User: The target is the ribonuclease P protein component from Chloroflexota.

Target sequence: MLNRKFRLTRSNDFQRVKQKGTSFAHPIMILIKLPNPDPLLRIGISAGRTVGNAVLRNRAKRRMRASLKGFIPQLQIGWDLVFLARKPITDATYTELIGAEKQLLERAGLFKHENESSSG

Starting minibinder: NDEKREELEMLQAIYAVLEDIDDALISRLLKLSRAIKRKEAGGEGGAEEDKEEYRAIYAVFEKIHPILFALWQRIDELKRALQ

Predicted structure:
């Protein structure tokens, strides 16, 4: 479960990120990132009507909050992020959620890599 | 604002076509991903051929997505301006 401090919940904030952010797509979800001028990390999770009824949409959001929790300590601050569920998420396993999130976060360059020792 | 309404209708038509293509790409990518996992878990051959097809389809998917996203953003902007 995401800590409330890391939650992006206001409609205006979602709209701003969706309108001005940069997106990265996976078949089951989309990540949109937008710089936050404050040293904050805020994450919003959205599921539109294409995911299904309210029960299915709420289940998708709940599963994404759970799967994203483990990534939070590894992410850079200074970002507003929105994860948008896509229709196929309803059939996704938990492992598939984790895999999609990892791929998107890597492509977006959001992992902290500065503490990693040079191996080479 | 007749110009903005005409632009909105045109972009929505283009978006619908690209969305259909995107849906097809997603369907194939998901089938390949699950086949790869099954073959690797079961020790079957053929996972590397599936990975090659996945990469090729994913490259097209990645090129289409920013176009879809830009259209989505402009469509939303026009809808708000026409409220």

Every structure here is predicted, and each verdict on binding is computed from those structures rather than measured.

The first mutation is H65F. Binder His65 hydrogen-bonds to target Ser23 and lies against Ser23, Phe24, Ala25 and Ile30. Briefly: H65F and binding?

Advisor: It is predicted to impair binding severely. With Phe65, the binder has no reliable placement on the target. Phenylalanine keeps a ring but is larger and cannot hydrogen-bond to the serine, and either difference may matter.

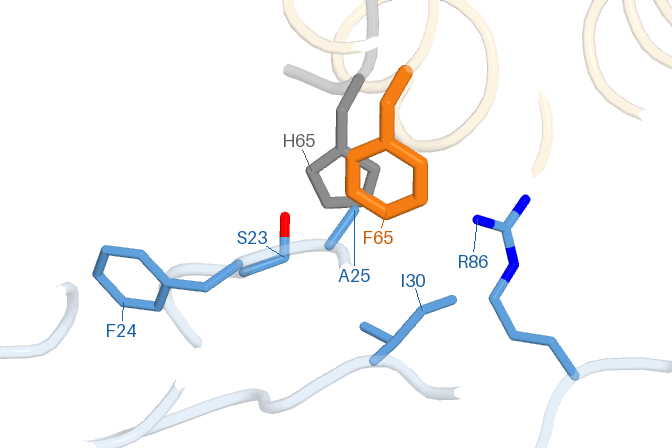
H65F beside target Ser23, Phe24, Ala25 and Ile30, with the old side chain gray, the new one orange and target residues blue. Only one of the repeated predictions is pictured each time, with dashes for its possible hydrogen bonds; the discussion ignores those that don't recur across predictions.

User: I26G+H65F pairs that mutation with the loss of binder Ile26, which rests on target Pro27. Should I worry about binding?

Advisor: Yes, binding is predicted to worsen relative to the parent sequence. Binder Phe65 lies against target Ser23, Ala25 and Ile30 without the hydrogen bond, and Gly26 only grazes target Pro27 and Pro88. The loss is smaller than with H65F alone, so trimming position 26 may give the binder room to settle.

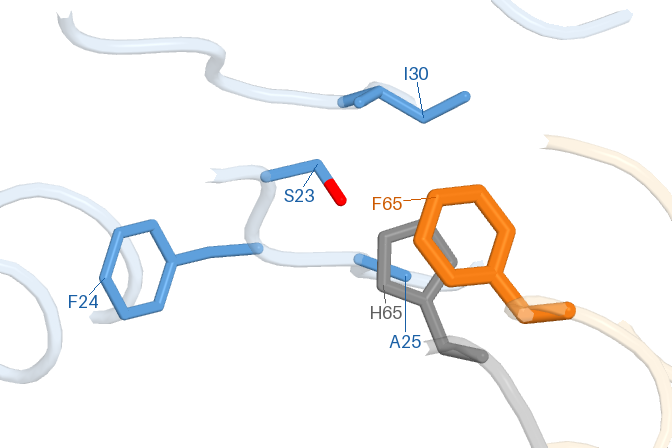
H65F in the double mutant, with target Ser23, Phe24, Ala25 and Ile30.

User: Binder Asp22 forms a salt bridge with target Arg86. Predict the direction in which D22V shifts affinity.

Advisor: Downward; predicted affinity drops sharply. Val22 hardly reaches the arginine. New contacts from binder Tyr58 to target Pro27 and binder Arg80 to target Gln15 do not compensate, which suggests that Arg86 needs an acidic partner.

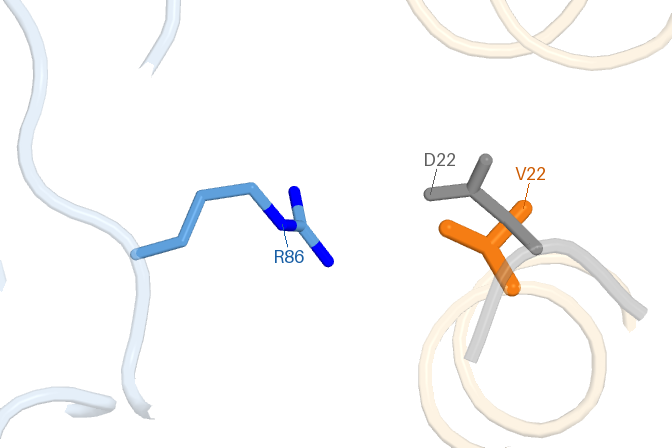
D22V beside target Arg86.

User: D22H+D76N changes the same aspartate along with binder Asp76, which hydrogen-bonds to target Gln15. Its effect on binding, briefly?

Advisor: Essentially none is predicted, so the parent sequence stays. His22 only brushes target Arg86, and Asn76 only brushes target Gln19. Two polar interactions vanish at no net cost, which the contacts do not explain.

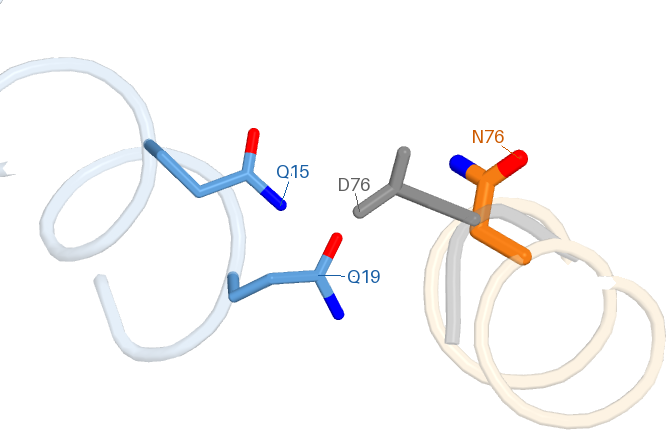
D76N in the double mutant, with target Gln15 and Gln19.

User: Binder Lys37 scarcely meets target Glu96, while binder Gln73 hydrogen-bonds to the backbone of target Lys18, Gln19 and Gly21. Is K37M+Q73K cause for concern?

Advisor: Yes, binding is expected to weaken. Met37 sits against target Glu96 and Lys73 against target Gln19, but the backbone hydrogen bonds are gone. Their loss is a plausible cause, although the two mutations are not separated.

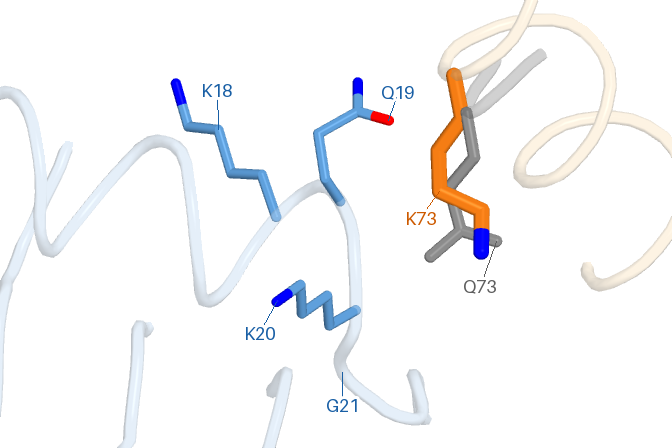
Q73K with target Lys18, Gln19, Lys20 and Gly21.

User: Binder Ile26 rests on target Pro27, and binder Arg80 hydrogen-bonds to target Gln19. Which way does I26W+R80Q move affinity?

Advisor: Steeply downward, according to the prediction. No dependable complex emerges. Tryptophan may be too bulky beside the proline, though losing the arginine could also contribute.

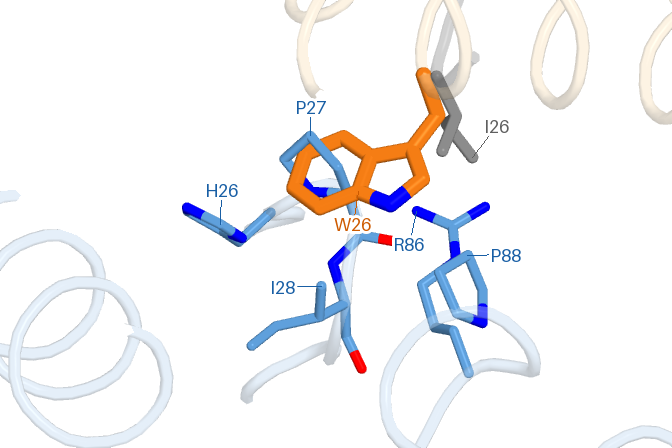
I26W laid onto the parent sequence's pose, near target His26, Pro27, Ile28, Arg86 and Pro88.

User: Next is D76N alone, replacing the binder aspartate that hydrogen-bonds to target Gln15. In brief, what happens to binding?

Advisor: It is predicted to improve, and this variant becomes the parent sequence. Asn76 gives up that hydrogen bond and just skims target Gln19, so the contacts do not account for the gain. Since D22H+D76N comes out level, D22H apparently has a cost that cancels this benefit.

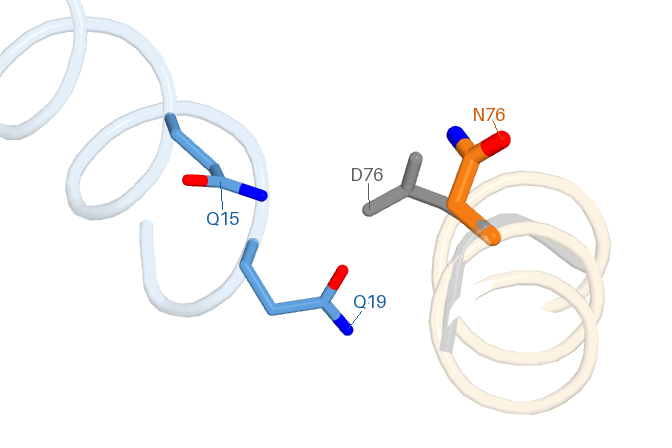
D76N with target Gln15 and Gln19.

User: D22P+L29M+R80Q alters binder Asp22, paired with target Arg86; binder Leu29, against target Pro27; and binder Arg80, which touches and hydrogen-bonds to target Gln19. Should I be worried?

Advisor: Yes, predicted binding is far worse. The binder finds no trustworthy position. Proline probably disturbs the first helix as well as removing the salt bridge, but any of the three mutations could share the blame.

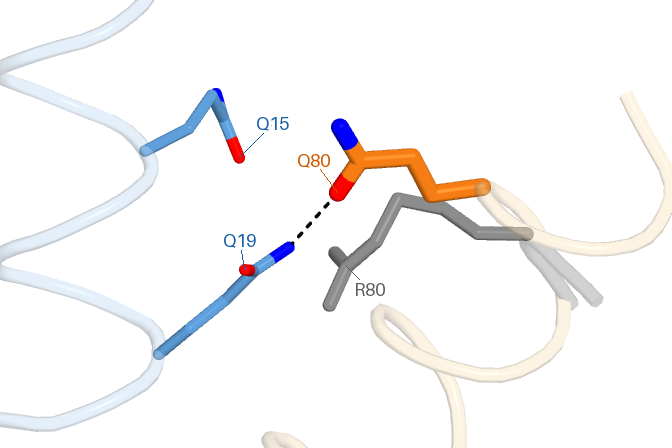
R80Q with target Gln15 and Gln19.

User: Predict the affinity shift for D22H+I26G+Q73R. Binder Asp22 pairs with target Arg86, and binder Ile26 meets target Pro27. Binder Gln73 leans on target Gln19 and bonds to the backbone of Lys18, Gln19 and Gly21.

Advisor: Upward; predicted affinity rises, and all three mutations join D76N in the parent sequence. Arg73 keeps the hydrogen bonds to the target backbone that lysine loses, plausibly because its broad guanidinium group can reach several carbonyls. His22 and Gly26 make only glancing contact, but binder Glu19 now forms a salt bridge with target Arg86 and touches Thr50, apparently taking over the acidic role. Some contacts disappear, including the hydrogen bond from binder Tyr58 to target Arg107. No single mutation can take the credit.

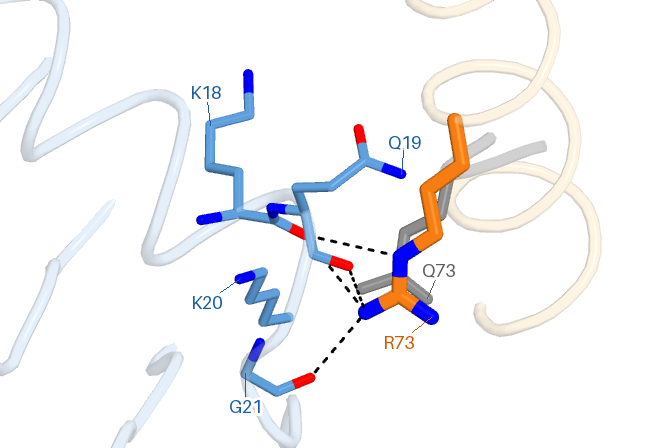
Q73R with target Lys18, Gln19, Lys20 and Gly21.

User: Binder Leu30 now touches target Ile28, and binder Asn76 skims target Gln19. Binder His65 bonds to target Ser23 and covers Ala25 and Ile30. Briefly: L30N+H65Y+N76Y and binding?

Advisor: The prediction is a heavy loss. There is no convincing bound arrangement to read contacts from. Tyrosine at 65 may share phenylalanine's difficulty in replacing the smaller histidine, though the other mutations cloud the comparison.

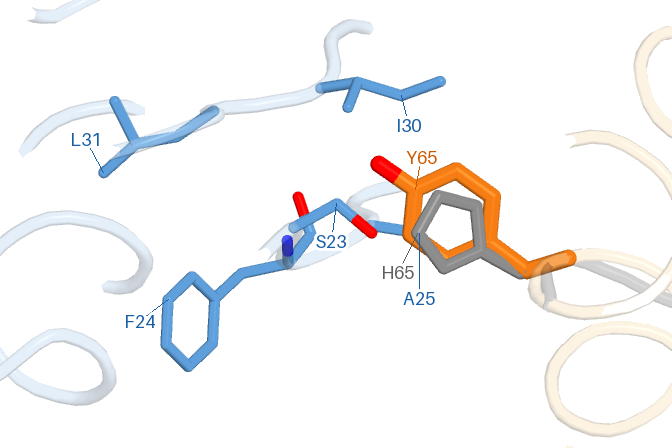
H65Y laid onto the parent sequence's pose, with target Ser23, Phe24, Ala25, Ile30 and Leu31.

User: Binder Gly26 grazes target Pro27 and Pro88, and binder Ser27 grazes that same Pro88. Need I worry about G26M+S27M?

Advisor: Yes, binding is predicted to worsen greatly. The modelled placement becomes unreliable. Two long side chains may crowd the spot where the first helix passes the target's prolines.

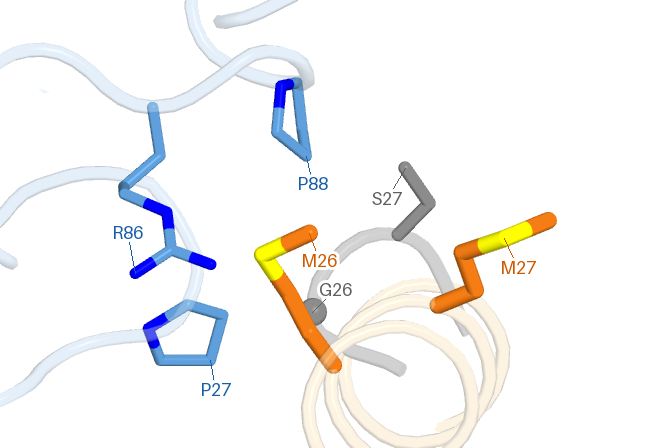
G26M+S27M with target Pro27, Arg86 and Pro88.

User: L30Y replaces the binder leucine lying against target Ile28. In which direction does affinity go?

Advisor: Downward, by a large predicted margin. Tyr30 looks well connected: it touches target Asp91, Ala92 and Glu96, and hydrogen-bonds to Glu96 and the Asp91 backbone. However, binder Arg34 loses its own bond to that backbone, while binder Glu19 and Asp23 lose packing against target Arg86 and Pro88, respectively. The larger ring seems to gain its contacts at the expense of the rest of the helix.

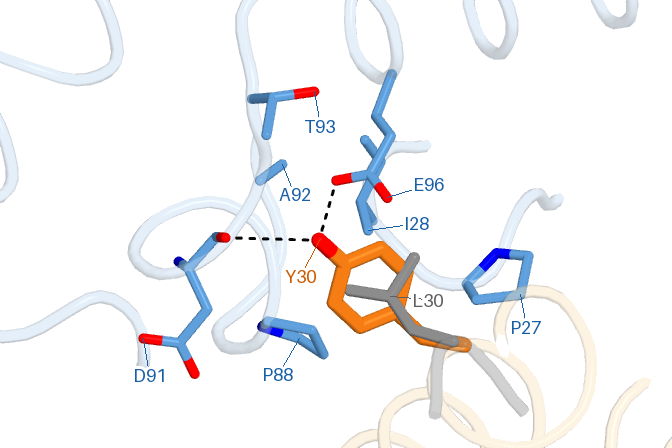
L30Y with target Ile28, Pro88, Asp91, Ala92 and Glu96.

User: Binder Glu62 forms a salt bridge with target Arg107, and binder Phe69 sits on target Ser23 and Ile32. In short, E62M+F69M and binding?

Advisor: Predicted binding improves, and both mutations enter the parent sequence. Met62 only brushes target Ala25 and Arg107, while Met69 keeps the contact with target Ser23 alone. Flexible methionines might let the second helix seat more comfortably, but the contacts neither explain the gain nor show which mutation supplies it.

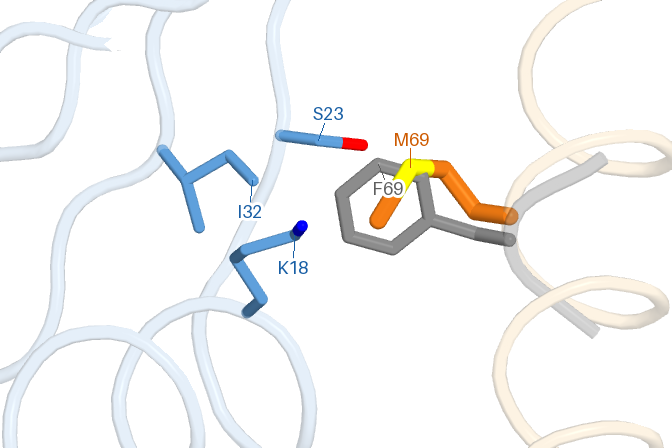
F69M with target Lys18, Ser23 and Ile32.

User: Binder Glu19 touches target Thr50 and pairs with Arg86. Binder Gly26 grazes target Pro27 and Pro88, and binder Tyr58 hardly reaches target Arg107. Should E19L+G26F+Y58W concern me?

Advisor: Yes, much weaker binding is expected. No credible docking remains. Leucine cannot keep the salt bridge and phenylalanine puts bulk beside the prolines, so either could be responsible, and the role of Trp58 is unknown.

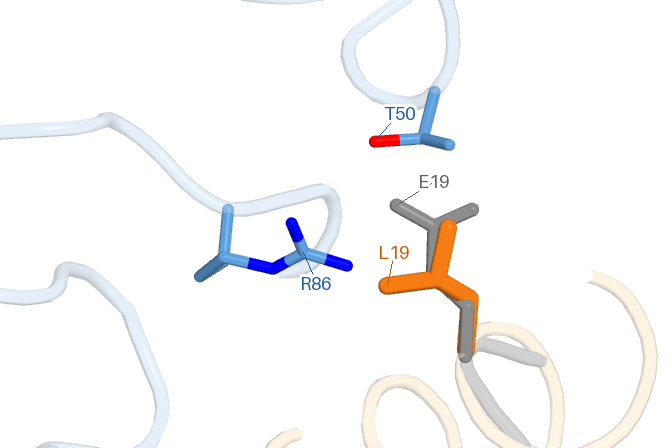
E19L laid onto the parent sequence's pose, with target Thr50 and Arg86.

User: G26I+H65F restores isoleucine where binder Gly26 skims the target prolines. It also replaces binder His65, which bonds to target Ser23 and contacts Ser23, Ala25 and Ile30. Predict the direction of affinity.

Advisor: Downward; computed affinity falls a long way. The binder again lacks a dependable position. This echoes H65F in the starting design, and suggests that Ile26 with Phe65 is poorly tolerated in either background.

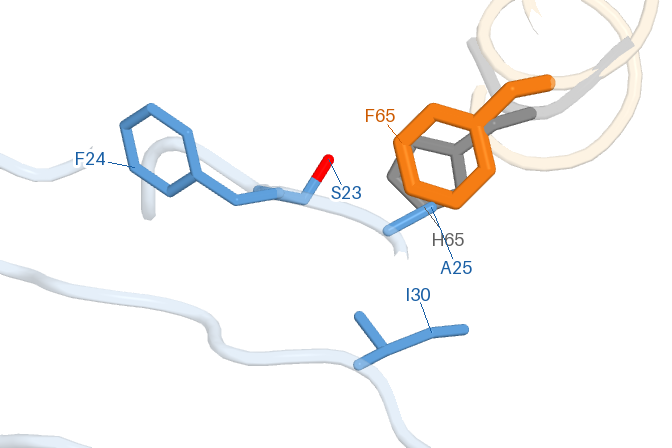
H65F laid onto the parent sequence's pose, with target Ser23, Phe24, Ala25 and Ile30.

User: Binder Glu19 meets target Thr50 and pairs with Arg86, binder Leu29 rests on target Pro27, and binder Glu77 brushes target Gln19. Briefly: E19R+L29Y+E77Q and binding?

Advisor: It is predicted to impair binding badly. Arg19 still touches target Thr50 but loses Arg86, Tyr29 stays on target Pro27, and Gln77 makes no consistent contact. Binder Leu30 and Trp72 also lose their packing against target Glu96 and Gln19, respectively. Reversing the charge next to the target arginine is the likeliest cause, though it is not isolated.

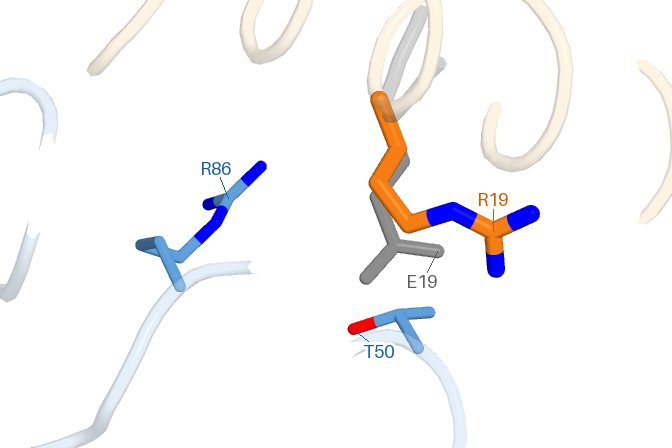
E19R with target Thr50 and Arg86.

User: Which design is best overall?

Advisor: The one carrying D22H+I26G+E62M+F69M+Q73R+D76N. It is predicted to bind far better than the starting design, and its interface is modelled with confidence.

Final sequence: NDEKREELEMLQAIYAVLEDIHDALGSRLLKLSRAIKRKEAGGEGGAEEDKEEYRAIYAVFMKIHPILMALWRRINELKRALQ

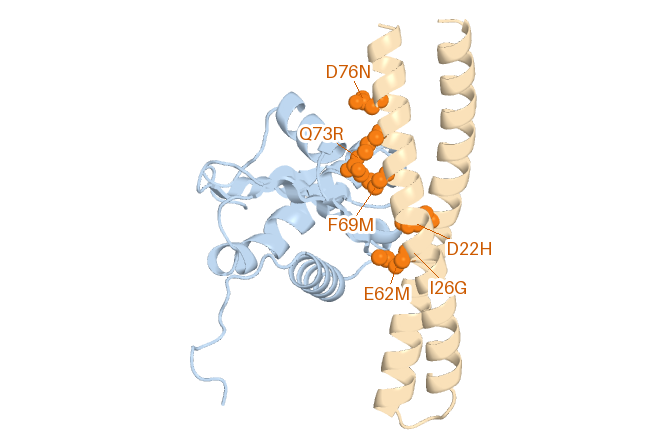
The whole final complex, with the target pale blue, the binder pale orange and side chains that differ from the start as orange spheres.

User: What does this target want from a binder?

Advisor: On the binder's first helix, the predictions favor acidic side chains facing target Arg86, supplied in the final design by Glu19 and Asp23. The best design has glycine at 26, beside target Pro27 and Pro88. Leucines at 29 and 30 cover target Pro27 and Ile28, and binder Arg34 reaches target Glu96 and the Asp91 backbone.

On the second helix, binder Phe61 lies across target Ala25, His26 and Pro27, and binder Trp72 against target Lys18 and Gln19, though neither is varied. The predictions favor histidine at 65, which both packs and hydrogen-bonds to target Ser23, and arginine or glutamine at 73, bonding to the backbone of target Lys18, Gln19 and Gly21. They also favor asparagine at 76 and the methionines at 62 and 69 as a pair, for unclear reasons.

The predictions argue against phenylalanine at 65, tyrosine at 30 and removing an acidic partner of target Arg86 without a replacement. Bulky residues at 26, lysine at 73 and proline within the first helix also look unfavorable, although that evidence comes only from combined mutations.